A loop lysine, directly followed by a glutamate and flanked by helices, marked the site addressed on the FAD assembly factor SdhE from a Gammaproteobacteria bacterium. The binder was an antibody Fv. No design was made or assayed; all structures and binding effects are predictions.

Target sequence: MQISKIKWRCRKGLRELDILLTYFVETEYDNLSYKEKDLFLELIDFDSQELFNILLGKEICDQKFLNLIKVIKKVYKLKLNE

Starting Fv sequences: VH: EVQLEQSGAELMKPGASVKISCKATGYDIEDGAIEWIKQRPGHSLEWIGEILALFGSAYYNEKVKGKVTFTADASSNTAYMQLSSLTSEDSAVYYCARRFQGEAYWGQGTTLTVSS VL: DIELTQSPATLSVTPGDSVSLSCRASQSVSNYLHWYQQKSHESPRLLIKYASTLASGIPSRFSGSGSGTDFTLSINSVETEDFGVYFCQQRYSEPYTFGGGTKLDIK

This is the structural model for those sequences.
Amino acid sequence: MQISKIKWRCRKGLRELDILLTYFVETEYDNLSYKEKDLFLELIDFDSQELFNILLGKEICDQKFLNLIKVIKKVYKLKLNE
Amino acid sequence: EVQLEQSGAELMKPGASVKISCKATGYDIEDGAIEWIKQRPGHSLEWIGEILALFGSAYYNEKVKGKVTFTADASSNTAYMQLSSLTSEDSAVYYCARRFQGEAYWGQGTTLTVSS
Amino acid sequence: DIELTQSPATLSVTPGDSVSLSCRASQSVSNYLHWYQQKSHESPRLLIKYASTLASGIPSRFSGSGSGTDFTLSINSVETEDFGVYFCQQRYSEPYTFGGGTKLDIK
């Protein structure tokens, strides 16, 4: 793991990720199907930096995650517009 | 189609400030990062940083610390880069860009000329 | 910052030739190495993503190889539309640095 990457991301990237995922878990996780819950648990197994990059479209991910990623961001976006 | 359309060329004097816009069409700027890249004549491409419009967070290359400020307006689906205290070293083409699933989408570039 | 060194700086070829362009990273970037083409007065165009995967809409005469620190962009049977400057970019760690470029010229 690159020290410059850790320094840059520890101050910024992990916080945005935590905000997004915490809100989703608090509001929508229980509404997911059994299959969608398994997929979410698989998604959060990515390391924090990789998951951050995937959520923001900066890095490619398996297409099976794309709908879930879209919902996670949409749920948070709707909160901001309330 | 996803498009990033940038504001037109700028001719500025040293010491001034300028704001370059990047309007997204076919893509919601809150869905990912908008990146900014500088290219001076005779030089390579330089990644300046990015804005996460969903969070209002900006990340800058250390080399441009204090020179640039990124903002975004979700209602107009537009990202902005402001450059301050302009010098001749700021004369360049500036691009905005985004990525999705490994693909890259670039604006057409905005030429900034700083001359006395 | 991760430094990317491209060689050669300029490469002069005749259409129909096959060529290879080199990009060397100052430290491992895994496969987070991408190649762009830039023609005069145009924005960069993504050619190769993740060292070896062809970007959307890019002709199959382009290919990429390598991992870690040593990367190669290959063009099989250069066409006249291929002349321009080629840049590598690492996206392993911020700042996402670019190489100095290789200019592909007609001989």

Numbering is sequential along each chain rather than by an antibody scheme, and residues without a chain label belong to the target.

In the starting model, the loop lysine K58 was held by heavy-chain E50, light-chain E94 and light-chain Y96, while E59 met light-chain Y32 and light-chain Y50. Heavy-chain CDR-H2 covered a largely hydrophobic surface beside E16, and acidic residues of CDR-H1 paired with K77. This design was the first reference, meaning the best design so far, on which each round's swaps were made and against which they were judged.

In round 1, the heavy-chain swaps G32S, R99M and F100Y were together predicted to be harmful. The new tyrosine packed against G57, which the phenylalanine had only grazed, while the serine and methionine remained marginal. Nearby, light-chain Y32 replaced light-chain Y50 as a hydrogen-bond partner of E59, and some packing on K58 and I60 was lost, which may have outweighed the gains.

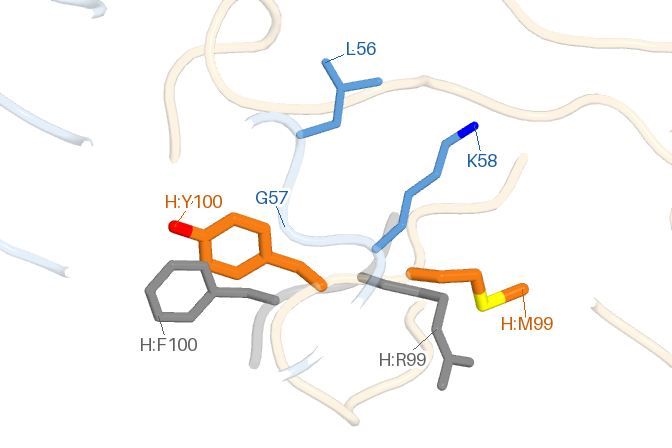
Heavy-chain R99M and F100Y near L56, G57 and K58, with old side chains in gray, new ones in orange and target residues in blue. Dashes in these pictures mark polar contacts in a single prediction; the description keeps to bonds found in a majority of the models.

Round 2 tested heavy-chain S57R, which the calculation strongly disfavored. The serine had hydrogen-bonded to E16, and the variant could not be placed reliably on the target. Although arginine complements glutamate in charge, it was probably too long for a position already within a serine's reach of its partner.

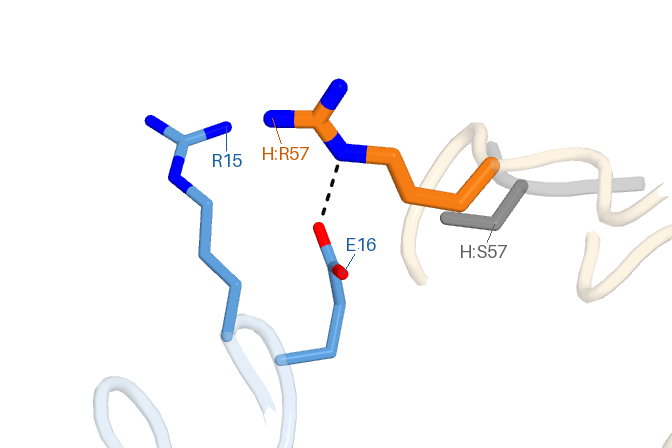
Heavy-chain S57R beside target R15 and E16.

With heavy-chain L52F in round 3, the Fv was much less likely to bind, by the model. The leucine had rested against E16, F52 and L56, and no dependable complex emerged without it. A rigid ring may have fitted this surface less well than a branched aliphatic chain.

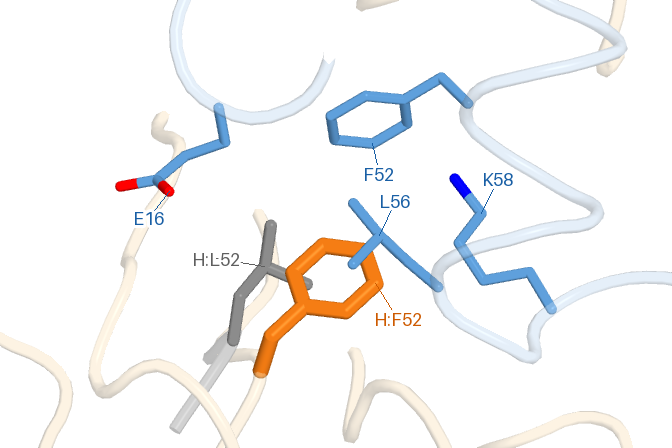
Heavy-chain L52F among target E16, F52, L56 and K58.

Round 4 combined heavy-chain L54I and Y59A with light-chain Y92E, and was expected to hurt severely. The heavy-chain leucine had packed against Y76 and K77 and the heavy-chain tyrosine had hydrogen-bonded to E16, whereas the light-chain tyrosine had no stable partner. The variant's binding mode was uncertain, and no single swap could be blamed.

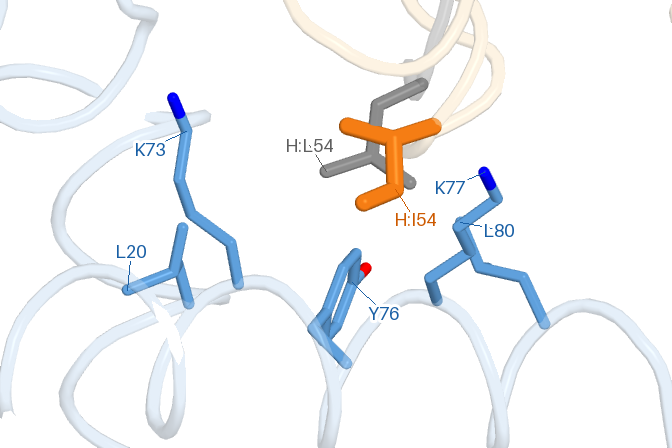
Heavy-chain L54I with target K73, Y76, K77 and L80.

Round 5 introduced light-chain Y92S and P95L, and the modelled interaction got stronger. Neither CDR-L3 position contacted the target consistently, before or after. However, light-chain R91 gained a salt bridge to E59 as light-chain E94 lost its bridge to K58, suggesting an indirect effect through loop shape. This variant became the reference.

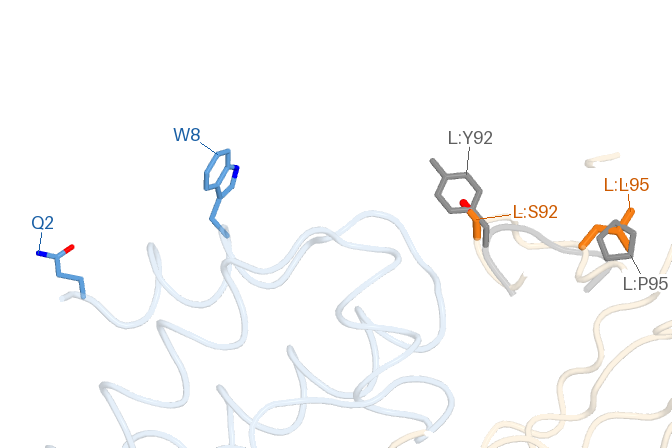
Light-chain Y92S and P95L, shown with target Q2 and W8.

In round 6, heavy-chain Y59Q and F100Q with light-chain E94S were favored by the calculation. Heavy-chain position 59 gave up its hydrogen bond and packing with E16 for a glancing contact with F52, and heavy-chain position 100 still only brushed G57. The light-chain serine dropped the glutamate's packing on Q49. These contacts did not explain the gain. All three swaps were carried into the reference.

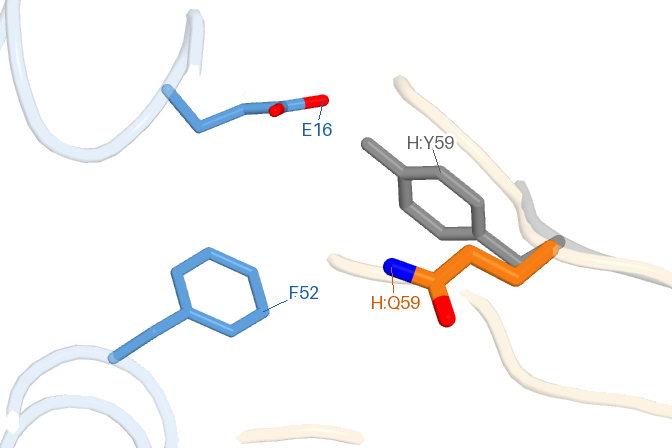
Heavy-chain Y59Q near target E16 and F52.

Heavy-chain F55R, in round 7, was predicted to be very harmful. The phenylalanine had lain against E16, L20 and Y76, and the arginine variant found no well-defined placement. Putting a charge on this mostly nonpolar patch plausibly cost more than pairing with E16 could repay.

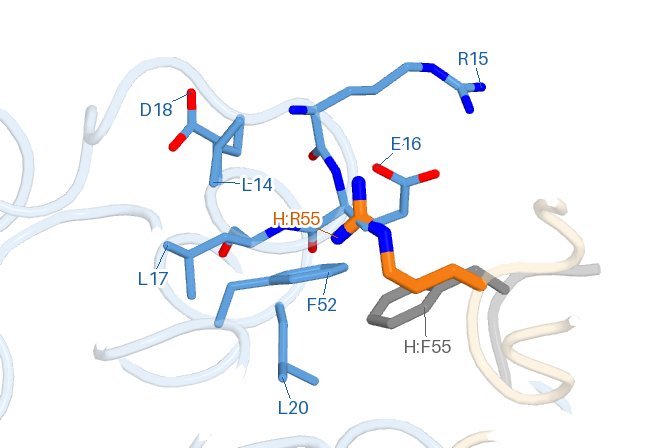
Heavy-chain F55R, laid onto the reference pose, with target E16, L20, F52 and their neighbors.

Round 8 paired heavy-chain E50D with light-chain Y50T, and the modelled interaction became much weaker. The shorter aspartate kept the salt bridge to K58. The threonine still packed against I60 but lacked the tyrosine's hydrogen bonds to E59 and the I60 backbone. Its shorter reach was the likelier cause, although the swaps were not separated.

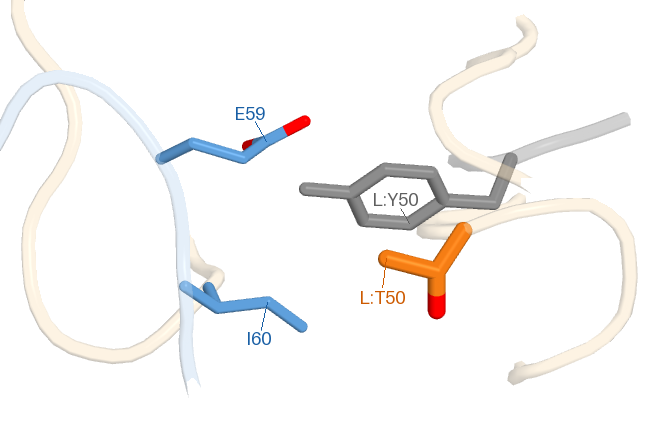
Light-chain Y50T beside target E59 and I60.

In round 9, heavy-chain D31Y was expected to hurt greatly. The aspartate had formed a salt bridge with K77 and, through its backbone, a hydrogen bond to K73. The tyrosine variant gave no trustworthy complex, consistent with a need for a compact acidic residue next to these lysines.

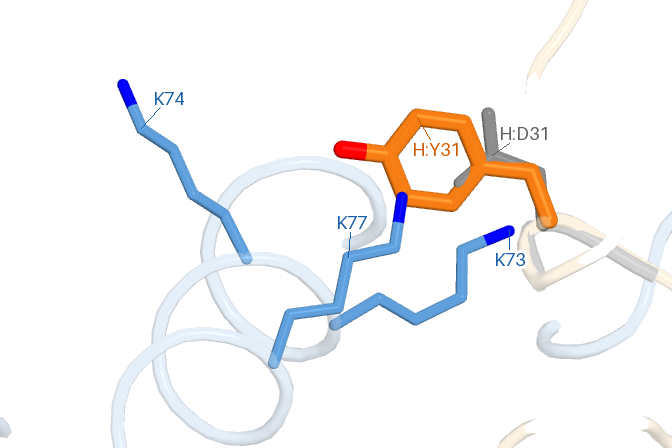
Heavy-chain D31Y, superimposed on the reference pose, with target K73, K74 and K77.

Round 10 brought heavy-chain R99D and Q101Y together with light-chain Y96A, a set the calculation disfavored. The new tyrosine engaged G57 in place of the glutamine's packing on I60 and L66, and the aspartate formed no salt bridge with K58. The alanine removed a hydrogen bond to K58, which now also lay close to light-chain R91. A lost partner and a nearby like charge may both have made the lysine harder to accommodate.

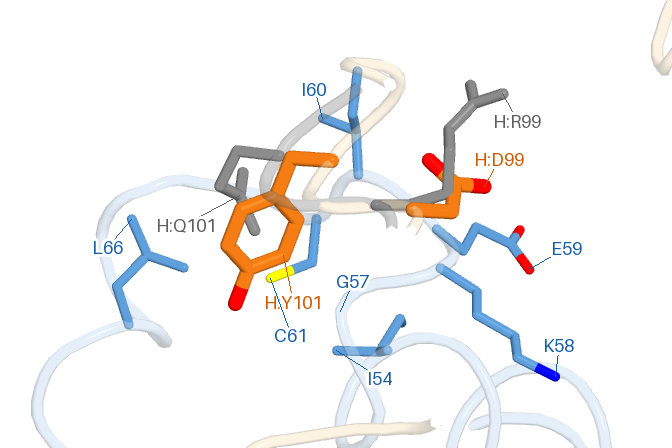
Heavy-chain Q101Y and R99D with target G57, K58, I60 and L66.

The heavy-chain swaps D28L, L52Y and L54V of round 11 made binding less likely, by the model. The first removed a salt bridge to K77, and the valine retained Y76 but no longer packed on K73 or K77. The tyrosine kept contact with F52 and L56, so a ring could fit at heavy-chain position 52, at least alongside these other swaps. A looser hold on K77 was a plausible explanation for the decline.

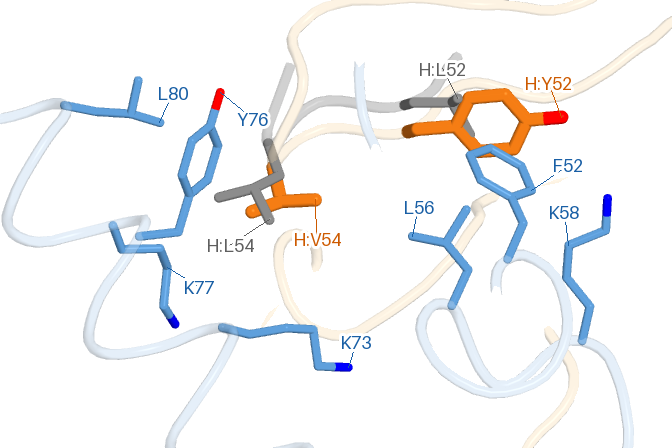
Heavy-chain L54V and L52Y with target F52, L56, K73, Y76 and K77.

Round 12 tested light-chain Y32K, which was predicted to be helpful. The CDR-L1 tyrosine had only packed against E59; the lysine preserved that packing and added a salt bridge. Its long aliphatic stem and charged tip appeared well matched to this loop glutamate. The swap was adopted into the reference.

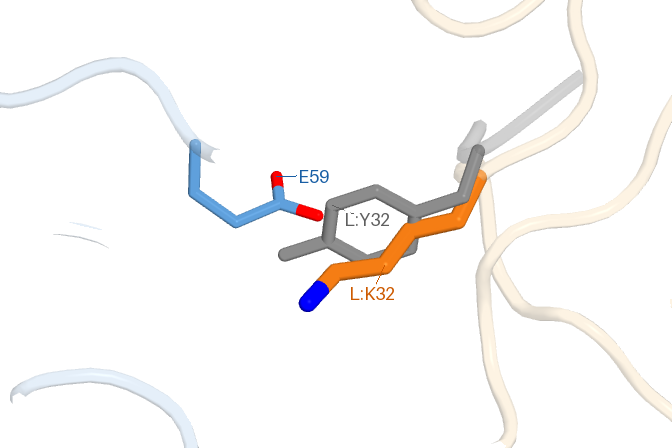
Light-chain Y32K next to target E59.

In round 13, heavy-chain L54E with light-chain Y50N weakened the modelled interaction sharply. The glutamate lost the leucine's packing on K73, Y76 and K77 without bridging to either lysine, suggesting that this position suited nonpolar contact better than charge pairing. The asparagine scarcely reached E59 and made neither of the tyrosine's hydrogen bonds. Either loss could have dominated.

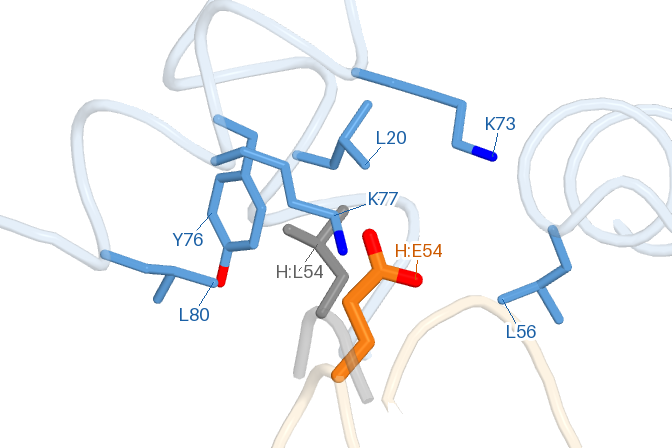
Heavy-chain L54E among target L56, K73, Y76, K77 and L80.

Round 14 joined heavy-chain G102F to light-chain Y50W and was heavily disfavored by the calculation. The glycine had just skimmed I60, while the tyrosine had hydrogen-bonded to E59 and the I60 backbone. No reliable arrangement was obtained, so crowding near I60 and loss of the hydroxyl remained conjectures.

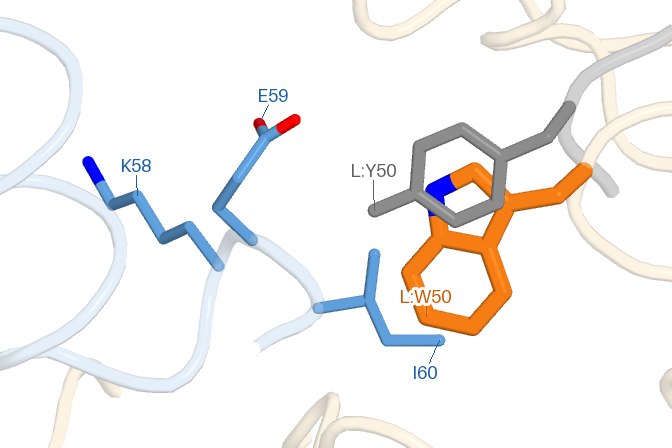
Light-chain Y50W with target K58, E59 and I60.

In round 15, heavy-chain G32S and R99W were predicted to be highly harmful. The serine, like the glycine, only grazed L56, whereas the tryptophan packed on K58 more closely than the arginine had. Meanwhile, light-chain Y50 lost its hydrogen bonds and light-chain K32 its packing on E59. The added bulk may have shifted the target loop away from the light chain.

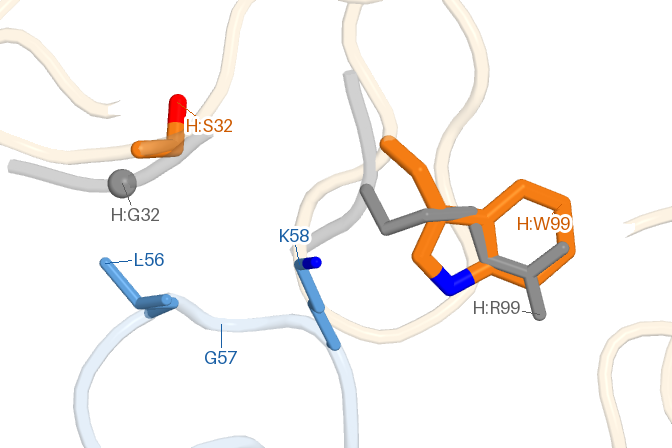
Heavy-chain R99W and G32S near target L56, G57 and K58.

The best design overall was that of round 12, which the calculation favored over the start by a wide margin. It carried heavy-chain Y59Q and F100Q, and light-chain Y32K, Y92S, E94S and P95L.

Final Fv sequences: VH: EVQLEQSGAELMKPGASVKISCKATGYDIEDGAIEWIKQRPGHSLEWIGEILALFGSAQYNEKVKGKVTFTADASSNTAYMQLSSLTSEDSAVYYCARRQQGEAYWGQGTTLTVSS VL: DIELTQSPATLSVTPGDSVSLSCRASQSVSNKLHWYQQKSHESPRLLIKYASTLASGIPSRFSGSGSGTDFTLSINSVETEDFGVYFCQQRSSSLYTFGGGTKLDIK

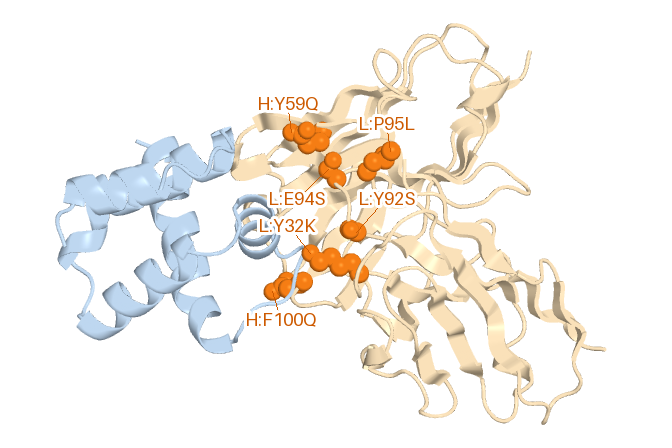
The final complex, with the target in pale blue, the binder in pale orange and side chains that differ from the start as orange spheres.

Taken together, the predictions favored matching the target's charges: acidic heavy-chain D28 and heavy-chain D31 at K77, heavy-chain E50 with the hydroxyl of light-chain Y96 at K58, and basic light-chain K32 at E59, the only improvement traced to a single swap. They favored a hydrophobic center, with leucines at heavy-chain positions 52 and 54 and phenylalanine at 55 covering L20, F52, L56 and Y76. Around it, the preferred designs kept small, polar heavy-chain S57 at E16, heavy-chain Q101 against L66, and light-chain Y50 hydrogen-bonded to E59 and the I60 backbone.

The calculation disfavored arginine at heavy-chain position 55 or 57 despite the neighboring E16, as well as phenylalanine at heavy-chain 52 and tyrosine at heavy-chain 31. Every replacement of heavy-chain L54, heavy-chain R99 or light-chain Y50 was also expected to hurt, although these were examined only in combination with other swaps.